# Fitting a helical minibinder to an aromatic strand surface

The site on the DUF1508 domain-containing protein from Nissabacter sp. SGAir0207 posed a mixed chemical problem. Its strands exposed aromatic and aliphatic side chains among charged groups and backbone atoms able to form hydrogen bonds. A binder had to cover the greasy parts without burying polar groups unpaired.

Target sequence: MNNFQIPYYYIYLGEDGGWHWRLMATNGDLIAISPEGYQTLPICEAKIRIMSKDASLAVSIGDKSYISKTAKSDNQE

Starting minibinder, 78 residues: SEEEELAAKAYRDTLIFHRAYLDYADENGPSKKIMREVNEFQRSVERGKLSAKEALEFIKKFLERIPGVKKEFEKLAA

This is the structural model for those sequences.
């Protein structure tokens, strides 16, 4: 059992000729995938950097039903 | 321990290998067979199907077959 101790991005060149990534959790679960194949490796890597930065800063928003439930959950923690 | 050292080497070399392959593939058009081989190796590592020794052996044999990736690997390992 090899375990990755931290989450990671796996980058690959797809058969479509595009560069793709997947984000893997510590437990091996798939968290996210690139929405499309990118034309070059540097573009793919830049998208990962943007995603990583924005994900760390993002907040959850939604419609009225989400906002009501989130307000209750935030009060609990 | 000797077991812990082998596992650490396999982990490090797998990361270096993957980066070396990406750098190679960015400059070259690897065949679909090569692309599938590398992707299957990574999947086997993720699923815990390879021991440290098996992973290192795959890397060693792959680098012997594909000198372009070996060159990139040696740059990164230096």
């Amino acid at each position: 059992m090899n375990n990755f101790q931290i989450p990671y991005y796996y980058i690959y060149l797809g058969e479509d000729g595009g560069w793709h990534w997947r984000l893997m959790a510590t437990n091996g679960d798939l968290i996210a995938i690139s929405p499309e194949g990118y034309q070059t490796l540097p573009i793919c890597e830049a998208k990962i950097r943007i995603m990583s930065k924005d994900a760390s800063l993002a907040v959850s928003i939604g419609d009225k039903s989400y906002i009501s439930k989130t307000a209750k959950s935030d009060n609990q923690e | 321990s000797e077991e812990e050292e082998l596992a650490a080497k396999a982990y490090r070399d797998t990361l270096i290998f993957h980066r070396a392959y990406l750098d190679y593939a960015d400059e070259n058009g690897p065949s679909k067979k090569i692309m599938r081989e590398v992707n299957e190796f990574q999947r086997s590592v993720e699923r815990g199907k390879l021991s440290a020794k098996e992973a290192l052996e795959f890397i060693k044999k792959f680098l012997e077959r594909i000198p372009g990736v070996k060159k990139e690997f040696e740059k990164l390992a230096a």

All structures and binding outcomes here came from computation rather than measurement. Each mutant was made from the running best, initially the starting design, and compared with it.

## The charged rim and the tryptophan patch

R43E changed binder Arg43 in helix 2, which lay against the like-charged target Arg22. Predicted binding showed no real change from the running best, which was kept. The glutamate only grazed target Arg22 and formed no salt bridge, so any relief of repulsion may have been offset by lost contact.

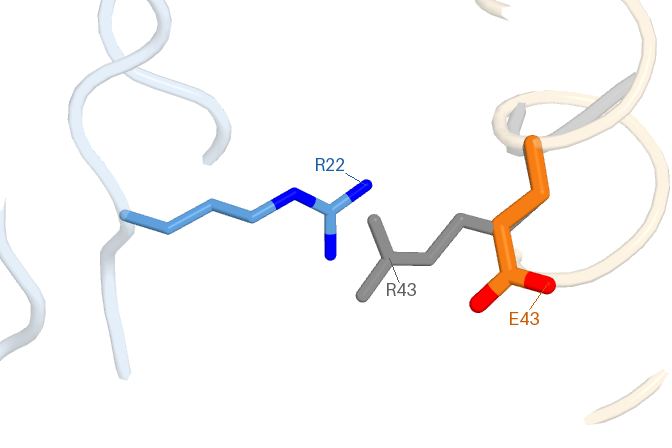
R43E beside target Arg22, with the old side chain gray, the new one orange and target residues blue. Here and below, any dashes link polar atoms that lie close in one sampled model; some don't hold up in repeat predictions, and the text doesn't count them.

H18V+A25F+E46I altered both contacting helices. Binder His18 had touched target Tyr10 and Ile11 and hydrogen-bonded to the latter's backbone, Ala25 had rested on target Trp19, and Glu46 had made a hydrogen bond to target Tyr8 and a salt bridge to target Arg22. Given these changes, the mutant was expected to fall short of the running best in binding. It had no reliable docked arrangement, perhaps because two polar anchors had become hydrocarbon.

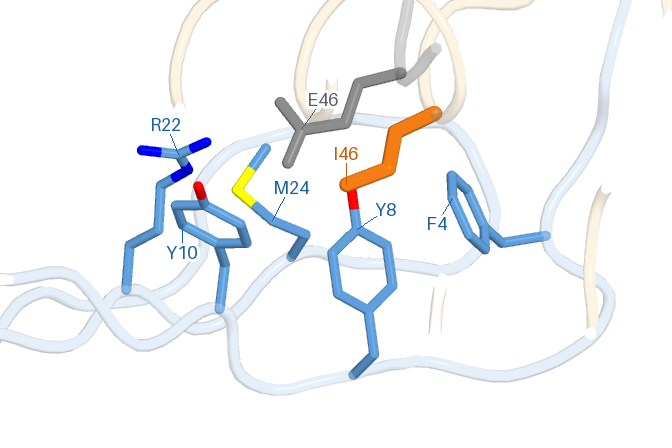
E46I near target Tyr8, Tyr10 and Arg22, overlaid on the earlier pose.

R19Y replaced the binder's helix 1 arginine that formed a salt bridge with target Glu45. Of the two designs, the better predicted binder was the running best. The mutant could not be placed with confidence, suggesting that a neutral ring was no substitute for the charge pair.

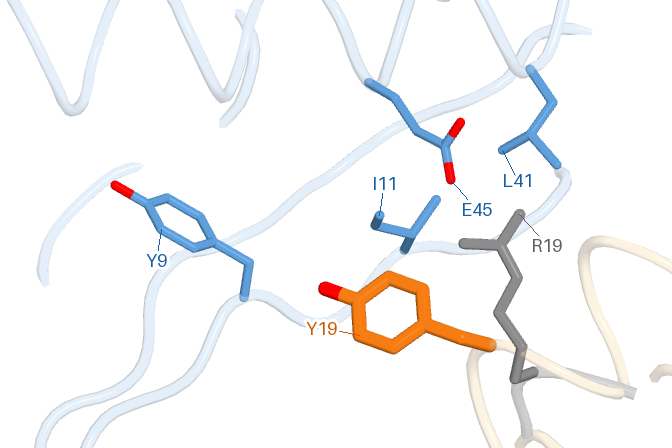
R19Y near target Ile11, Leu41 and Glu45.

A25I+R36W+G48A changed binder Ala25 on target Trp19, Arg36, paired with target Glu15, and loop residue Gly48, which brushed target Met1 and Asn2. Modelled binding was a regression from the running best. No dependable complex emerged; crowding or the lost salt bridge could have contributed.

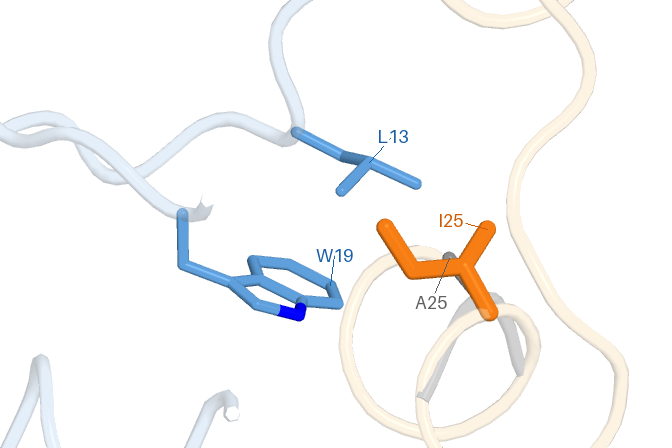
A25I near target Leu13 and Trp19, overlaid on the earlier pose.

H18R+L22Q+D26F reworked helix 1, where binder His18 met target Tyr10 and Ile11, Leu22 sat among target Ile11, Trp19 and Leu41, and Asp26 touched the last two. The mutant was expected to bind less well than the running best. Its placement was uncertain. A polar glutamine in that hydrophobic cluster was one plausible cost, though it was not tested alone.

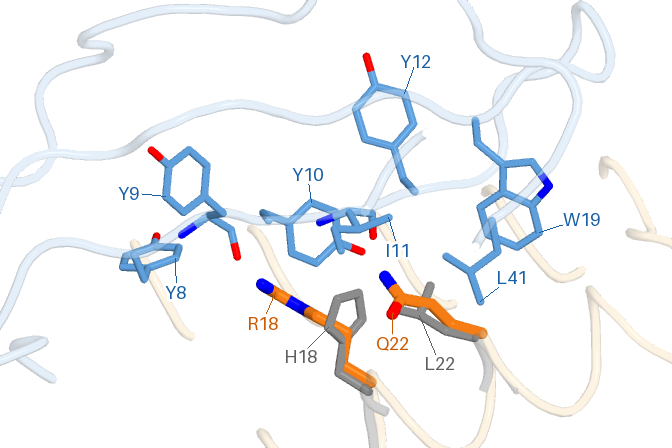
L22Q and H18R near target Tyr10, Ile11, Trp19 and Leu41, overlaid on the earlier pose.

D23V+R43W+E46Q changed binder Asp23, at the fringe of target Leu41, Arg43, against target Arg22, and Glu46, bonded to target Tyr8 and Arg22. Between mutant and running best, the prediction favored the running best. The new contacts were unresolved, but glutamine cannot keep a salt bridge, which may have been part of the loss.

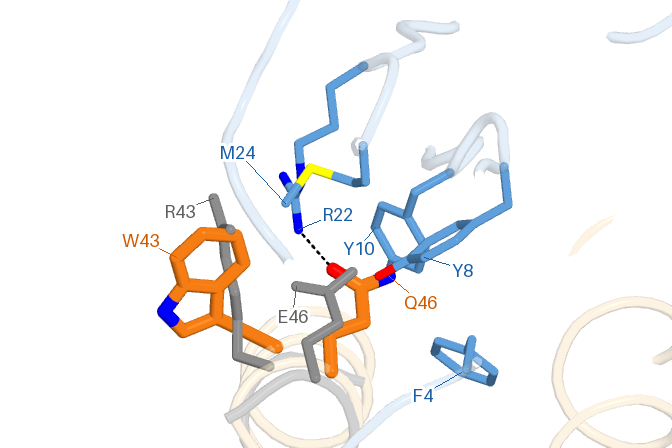
E46Q and R43W near target Tyr8, Tyr10 and Arg22.

E46D shortened the binder's link to target Tyr8 and Arg22 while preserving its charge. Computed binding was a step back from the running best. No convincing pose remained, which suggested that the carboxylate needed glutamate's reach.

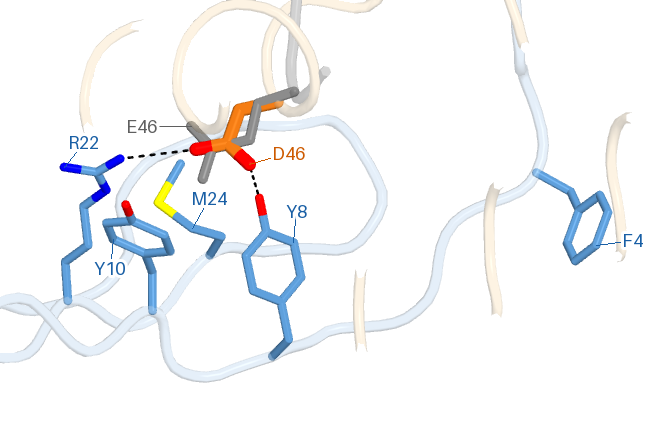
E46D near target Tyr8 and Arg22.

## An outlying loop and the ends of helix 2

I66V trimmed a binder loop residue that had no lasting contact with the target. The mutant was expected to roughly equal the running best in binding. Valine also stayed clear of the target, and the change was not kept.

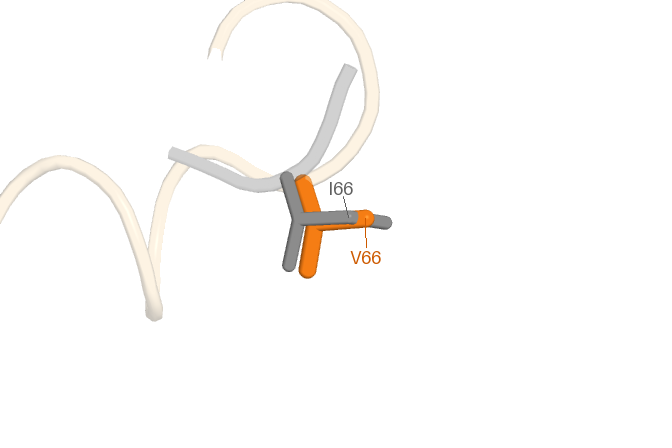
I66V, with no target residue close enough to draw.

M35I changed a helix 2 methionine lying against target Leu13 and Glu15. Of the two designs, the better predicted binder was the mutant, by far, and it became the running best. Binder Ile35 kept both neighbors and added target Gly14. Elsewhere, binder Asp26 and Asn39 gained hydrogen bonds to the backbones of target Leu41 and Leu13, respectively, and binder Arg36 settled against target Glu15. Packing lapsed between binder His18 and target Ile11, and between binder Val45 and target Phe4. The shorter, stiffer isoleucine probably let the helices seat where those backbone bonds could form.

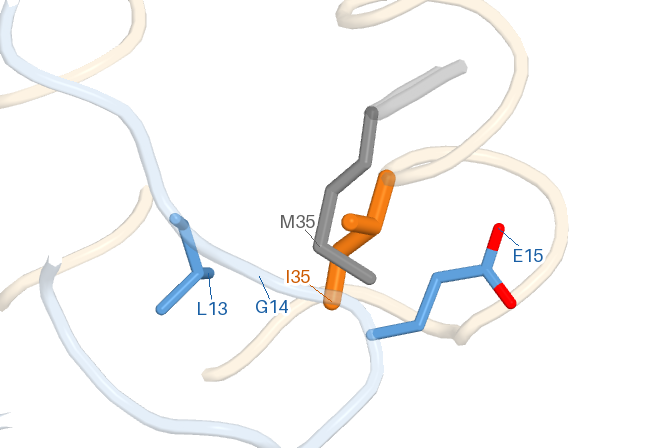
M35I beside target Leu13, Gly14 and Glu15.

A25V+P30H+V45I enlarged three binder residues: Ala25 on target Trp19, loop residue Pro30 on target Leu13, and Val45, now on target Met1. Predicted binding was a large regression from the running best. The mutant found no trustworthy pose, possibly because the fit left little room for added bulk.

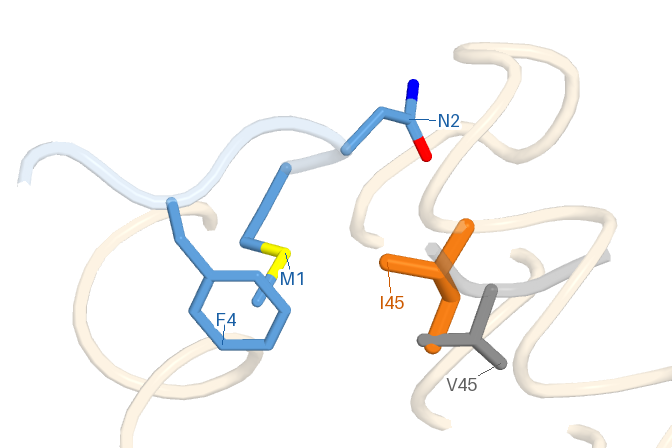
V45I near target Met1, Asn2 and Phe4.

## The target's N-terminal loop and neighboring strands

A10Y+Q42G+K75R changed binder Gln42, which leaned on target Tyr10, along with Ala10 in helix 1 and Lys75 in helix 4, neither in regular contact with the target. Given these changes, the mutant was expected to surpass the running best in binding, and all three were carried forward. The binder's new Tyr10 hydrogen-bonded to target Asn3, while Gly42 scarcely reached target Tyr10 and Arg75 stayed out of the interface. Binder Tyr11 gained hydrogen bonds to the side chain and backbone of target Asn3, and binder Leu15 met target Phe4. A firmer hold on this loop seemed the likely benefit, but no single change could be credited.

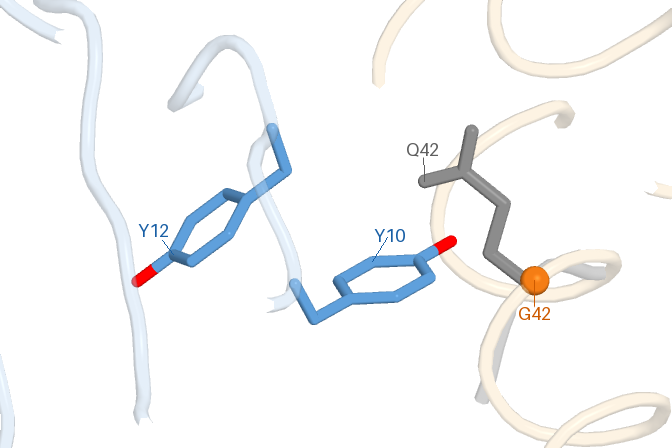
Q42G near target Tyr10 and Tyr12.

Y11S+K32S+E46A cut back binder Tyr11, which held target Asn3 and Phe4, Lys32, which skimmed target Glu15, and Glu46, which engaged target Tyr8, Tyr10 and Arg22 and shared a backbone hydrogen bond with target Asn3. The better predicted binder was the running best, by a wide margin. The complex became poorly defined, probably because two well-connected side chains were removed together.

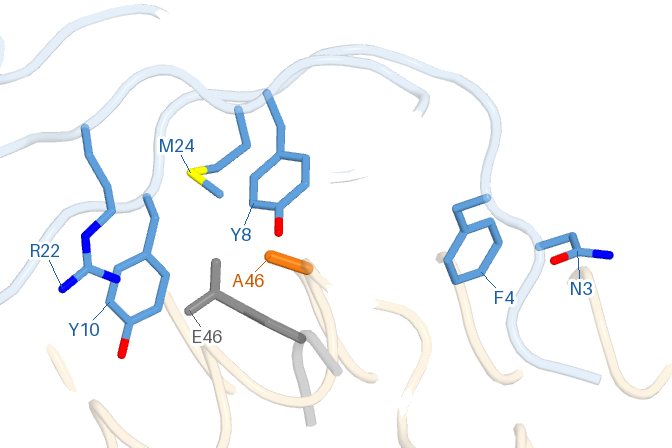
E46A near target Asn3, Tyr8, Tyr10 and Arg22.

V45L changed binder Val45, whose side chain touched target Phe4 and whose backbone hydrogen-bonded to target Asn3. Modelled binding was a regression from the running best. Leucine made no persistent contact, and binder Tyr10, Tyr11 and Glu46 each lost a hydrogen bond to target Asn3. The longer side chain may have displaced the target's loop.

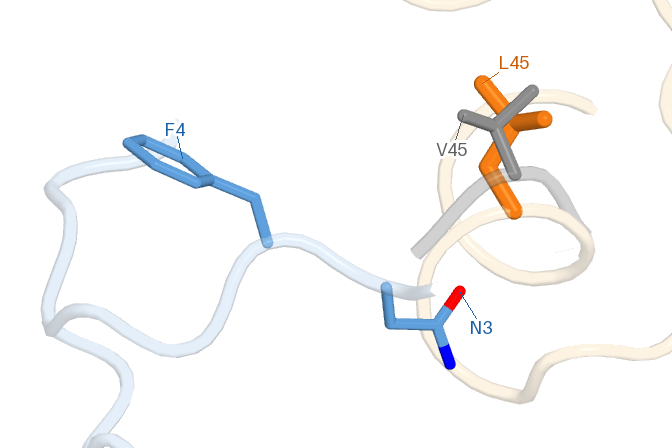
V45L beside target Asn3 and Phe4.

A25R put arginine where the binder's alanine methyl met target Trp19. The mutant was expected to fall far short of the running best in binding. It could not be docked reliably. Lack of space was a likely reason, consistent with the combined mutants that carried phenylalanine, isoleucine or valine here.

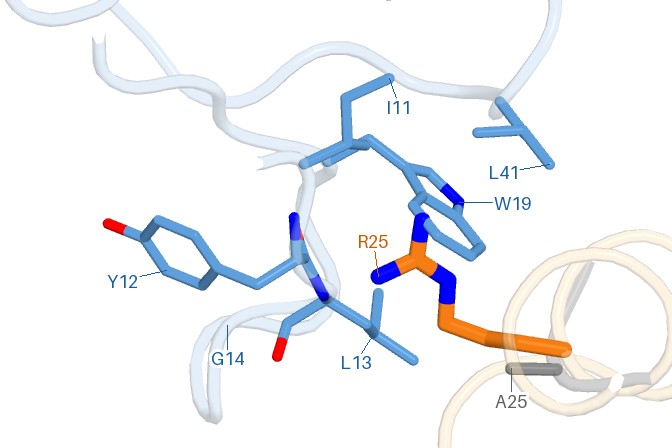
A25R near target Leu13, Trp19 and Leu41, overlaid on the earlier pose.

V45H put a polar ring in place of the binder valine next to target Asn3 and Phe4. Of the two designs, the running best was much the better predicted binder. Histidine only brushed target Phe4. Binder Tyr10 gained packing with target Asn3 and Glu46 traded target Tyr10 for Met24, but binder Tyr11 and Glu46 each lost a hydrogen bond to target Asn3. Again, a larger residue appeared to disturb the loop.

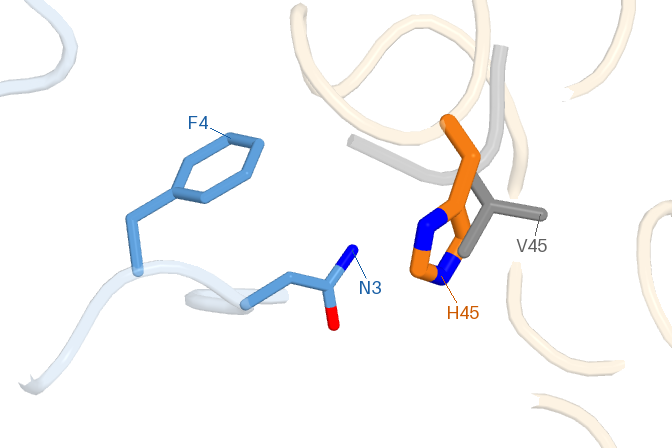
V45H beside target Asn3 and Phe4.

## Salt bridges and helix flanks

R19I+R36Y+E46D changed binder Arg19, Arg36 and Glu46, the salt-bridge partners of target Glu45, Glu15 and Arg22, respectively. Computed binding was a steep regression from the running best. No credible pose was found, plausibly because charge pairs around the site were disrupted at once.

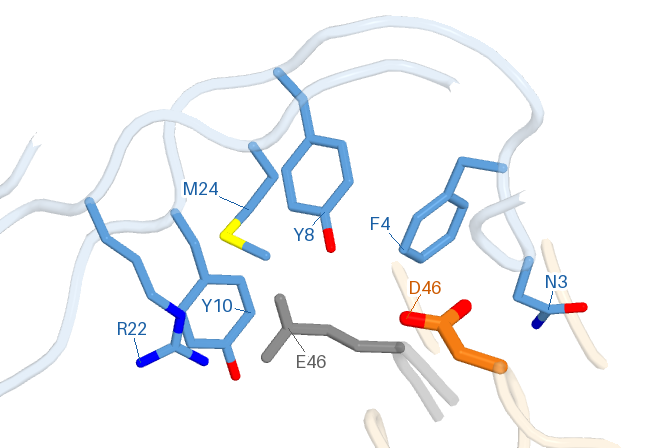
E46D near target Tyr8 and Arg22, overlaid on the earlier pose.

V45I, now alone, added one carbon to the binder valine that met target Asn3 and Phe4. The mutant was expected to fall short of the running best in binding. Isoleucine made only glancing contact with target Asn3, to which binder Tyr11 and Glu46 each lost a hydrogen bond; Glu46 also left target Tyr10. Since isoleucine shares valine's branching, size seemed the likelier problem.

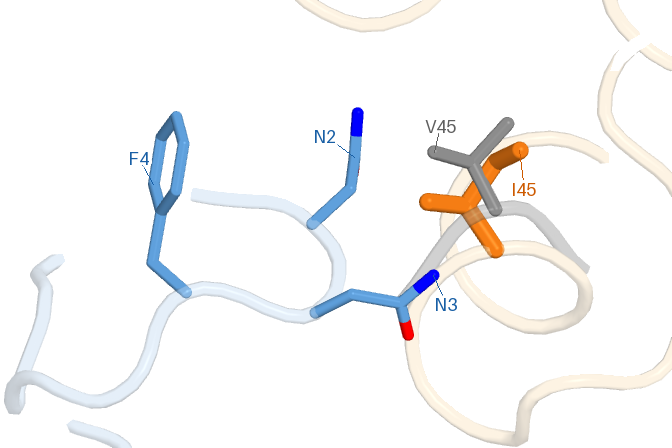
V45I near target Asn2, Asn3 and Phe4.

R19E+N39G+R43K changed binder Arg19, paired with target Glu45, Asn39, which touched target Tyr12 and bonded to the backbone of target Leu13, and Arg43, near target Arg22. Between the two designs, the prediction strongly favored the running best. The mutant's position was undetermined. An acid facing an acid and a lost hydrogen bond were both possible causes.

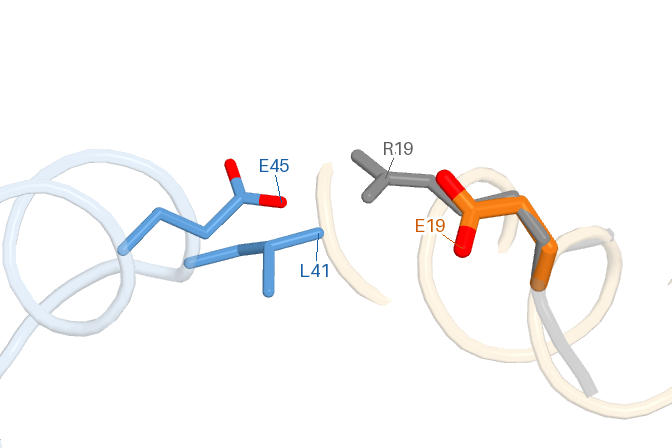
R19E near target Leu41 and Glu45, overlaid on the earlier pose.

Y21W enlarged a binder helix 1 residue with no sustained target contact. Predicted binding was essentially unchanged from the running best, which stayed in place. Tryptophan did not engage the target either, and binder Leu15 lost contact with target Phe4 at no evident cost.

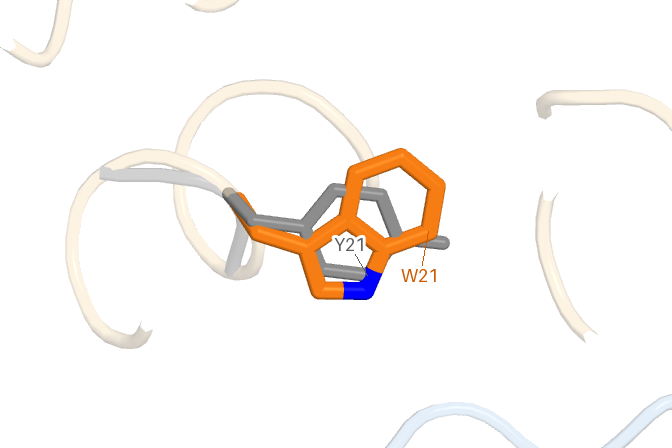
Y21W, with no target residue close enough to draw.

## The whole interface

The overall best design carried M35I and A10Y+Q42G+K75R. It was predicted to bind far better than the start, with a confidently modelled interface.

Final sequence: SEEEELAAKYYRDTLIFHRAYLDYADENGPSKKIIREVNEFGRSVERGKLSAKEALEFIKKFLERIPGVKKEFERLAA

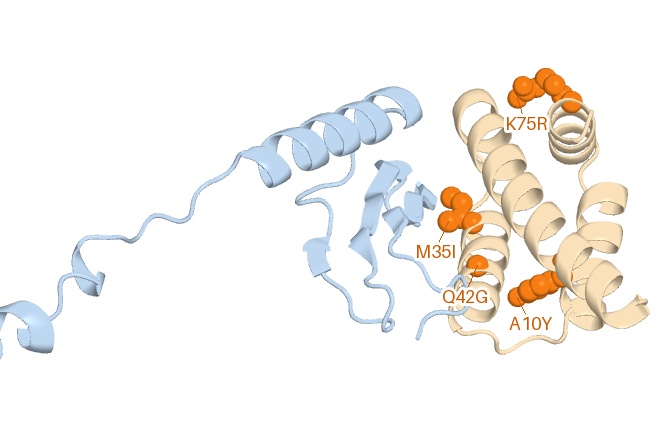
The final complex, with the target pale blue, the binder pale orange and side chains that differ from the start as orange spheres.

The predictions favored compact hydrophobic binder residues over the strands: Leu22 among target Ile11, Trp19 and Leu41, a small Ala25 on target Trp19, and above all isoleucine rather than methionine at position 35, against target Leu13. Binder His18, Asp26 and Asn39 supplied hydrogen bonds to the target backbone, although they, like Leu22, were never changed alone.

Around this center, the predictions favored complementary charges: binder Arg19 for target Glu45, a full-length Glu46 for target Arg22 and Tyr8, and, less certainly, Arg36 for target Glu15. At target Asn3 and Phe4, they favored a design with hydrogen-bonding tyrosines at binder positions 10 and 11 and valine at 45. The changes to avoid, by these predictions, were enlarging binder Ala25 or Val45, removing the positive charge at 19, and shortening or neutralizing Glu46.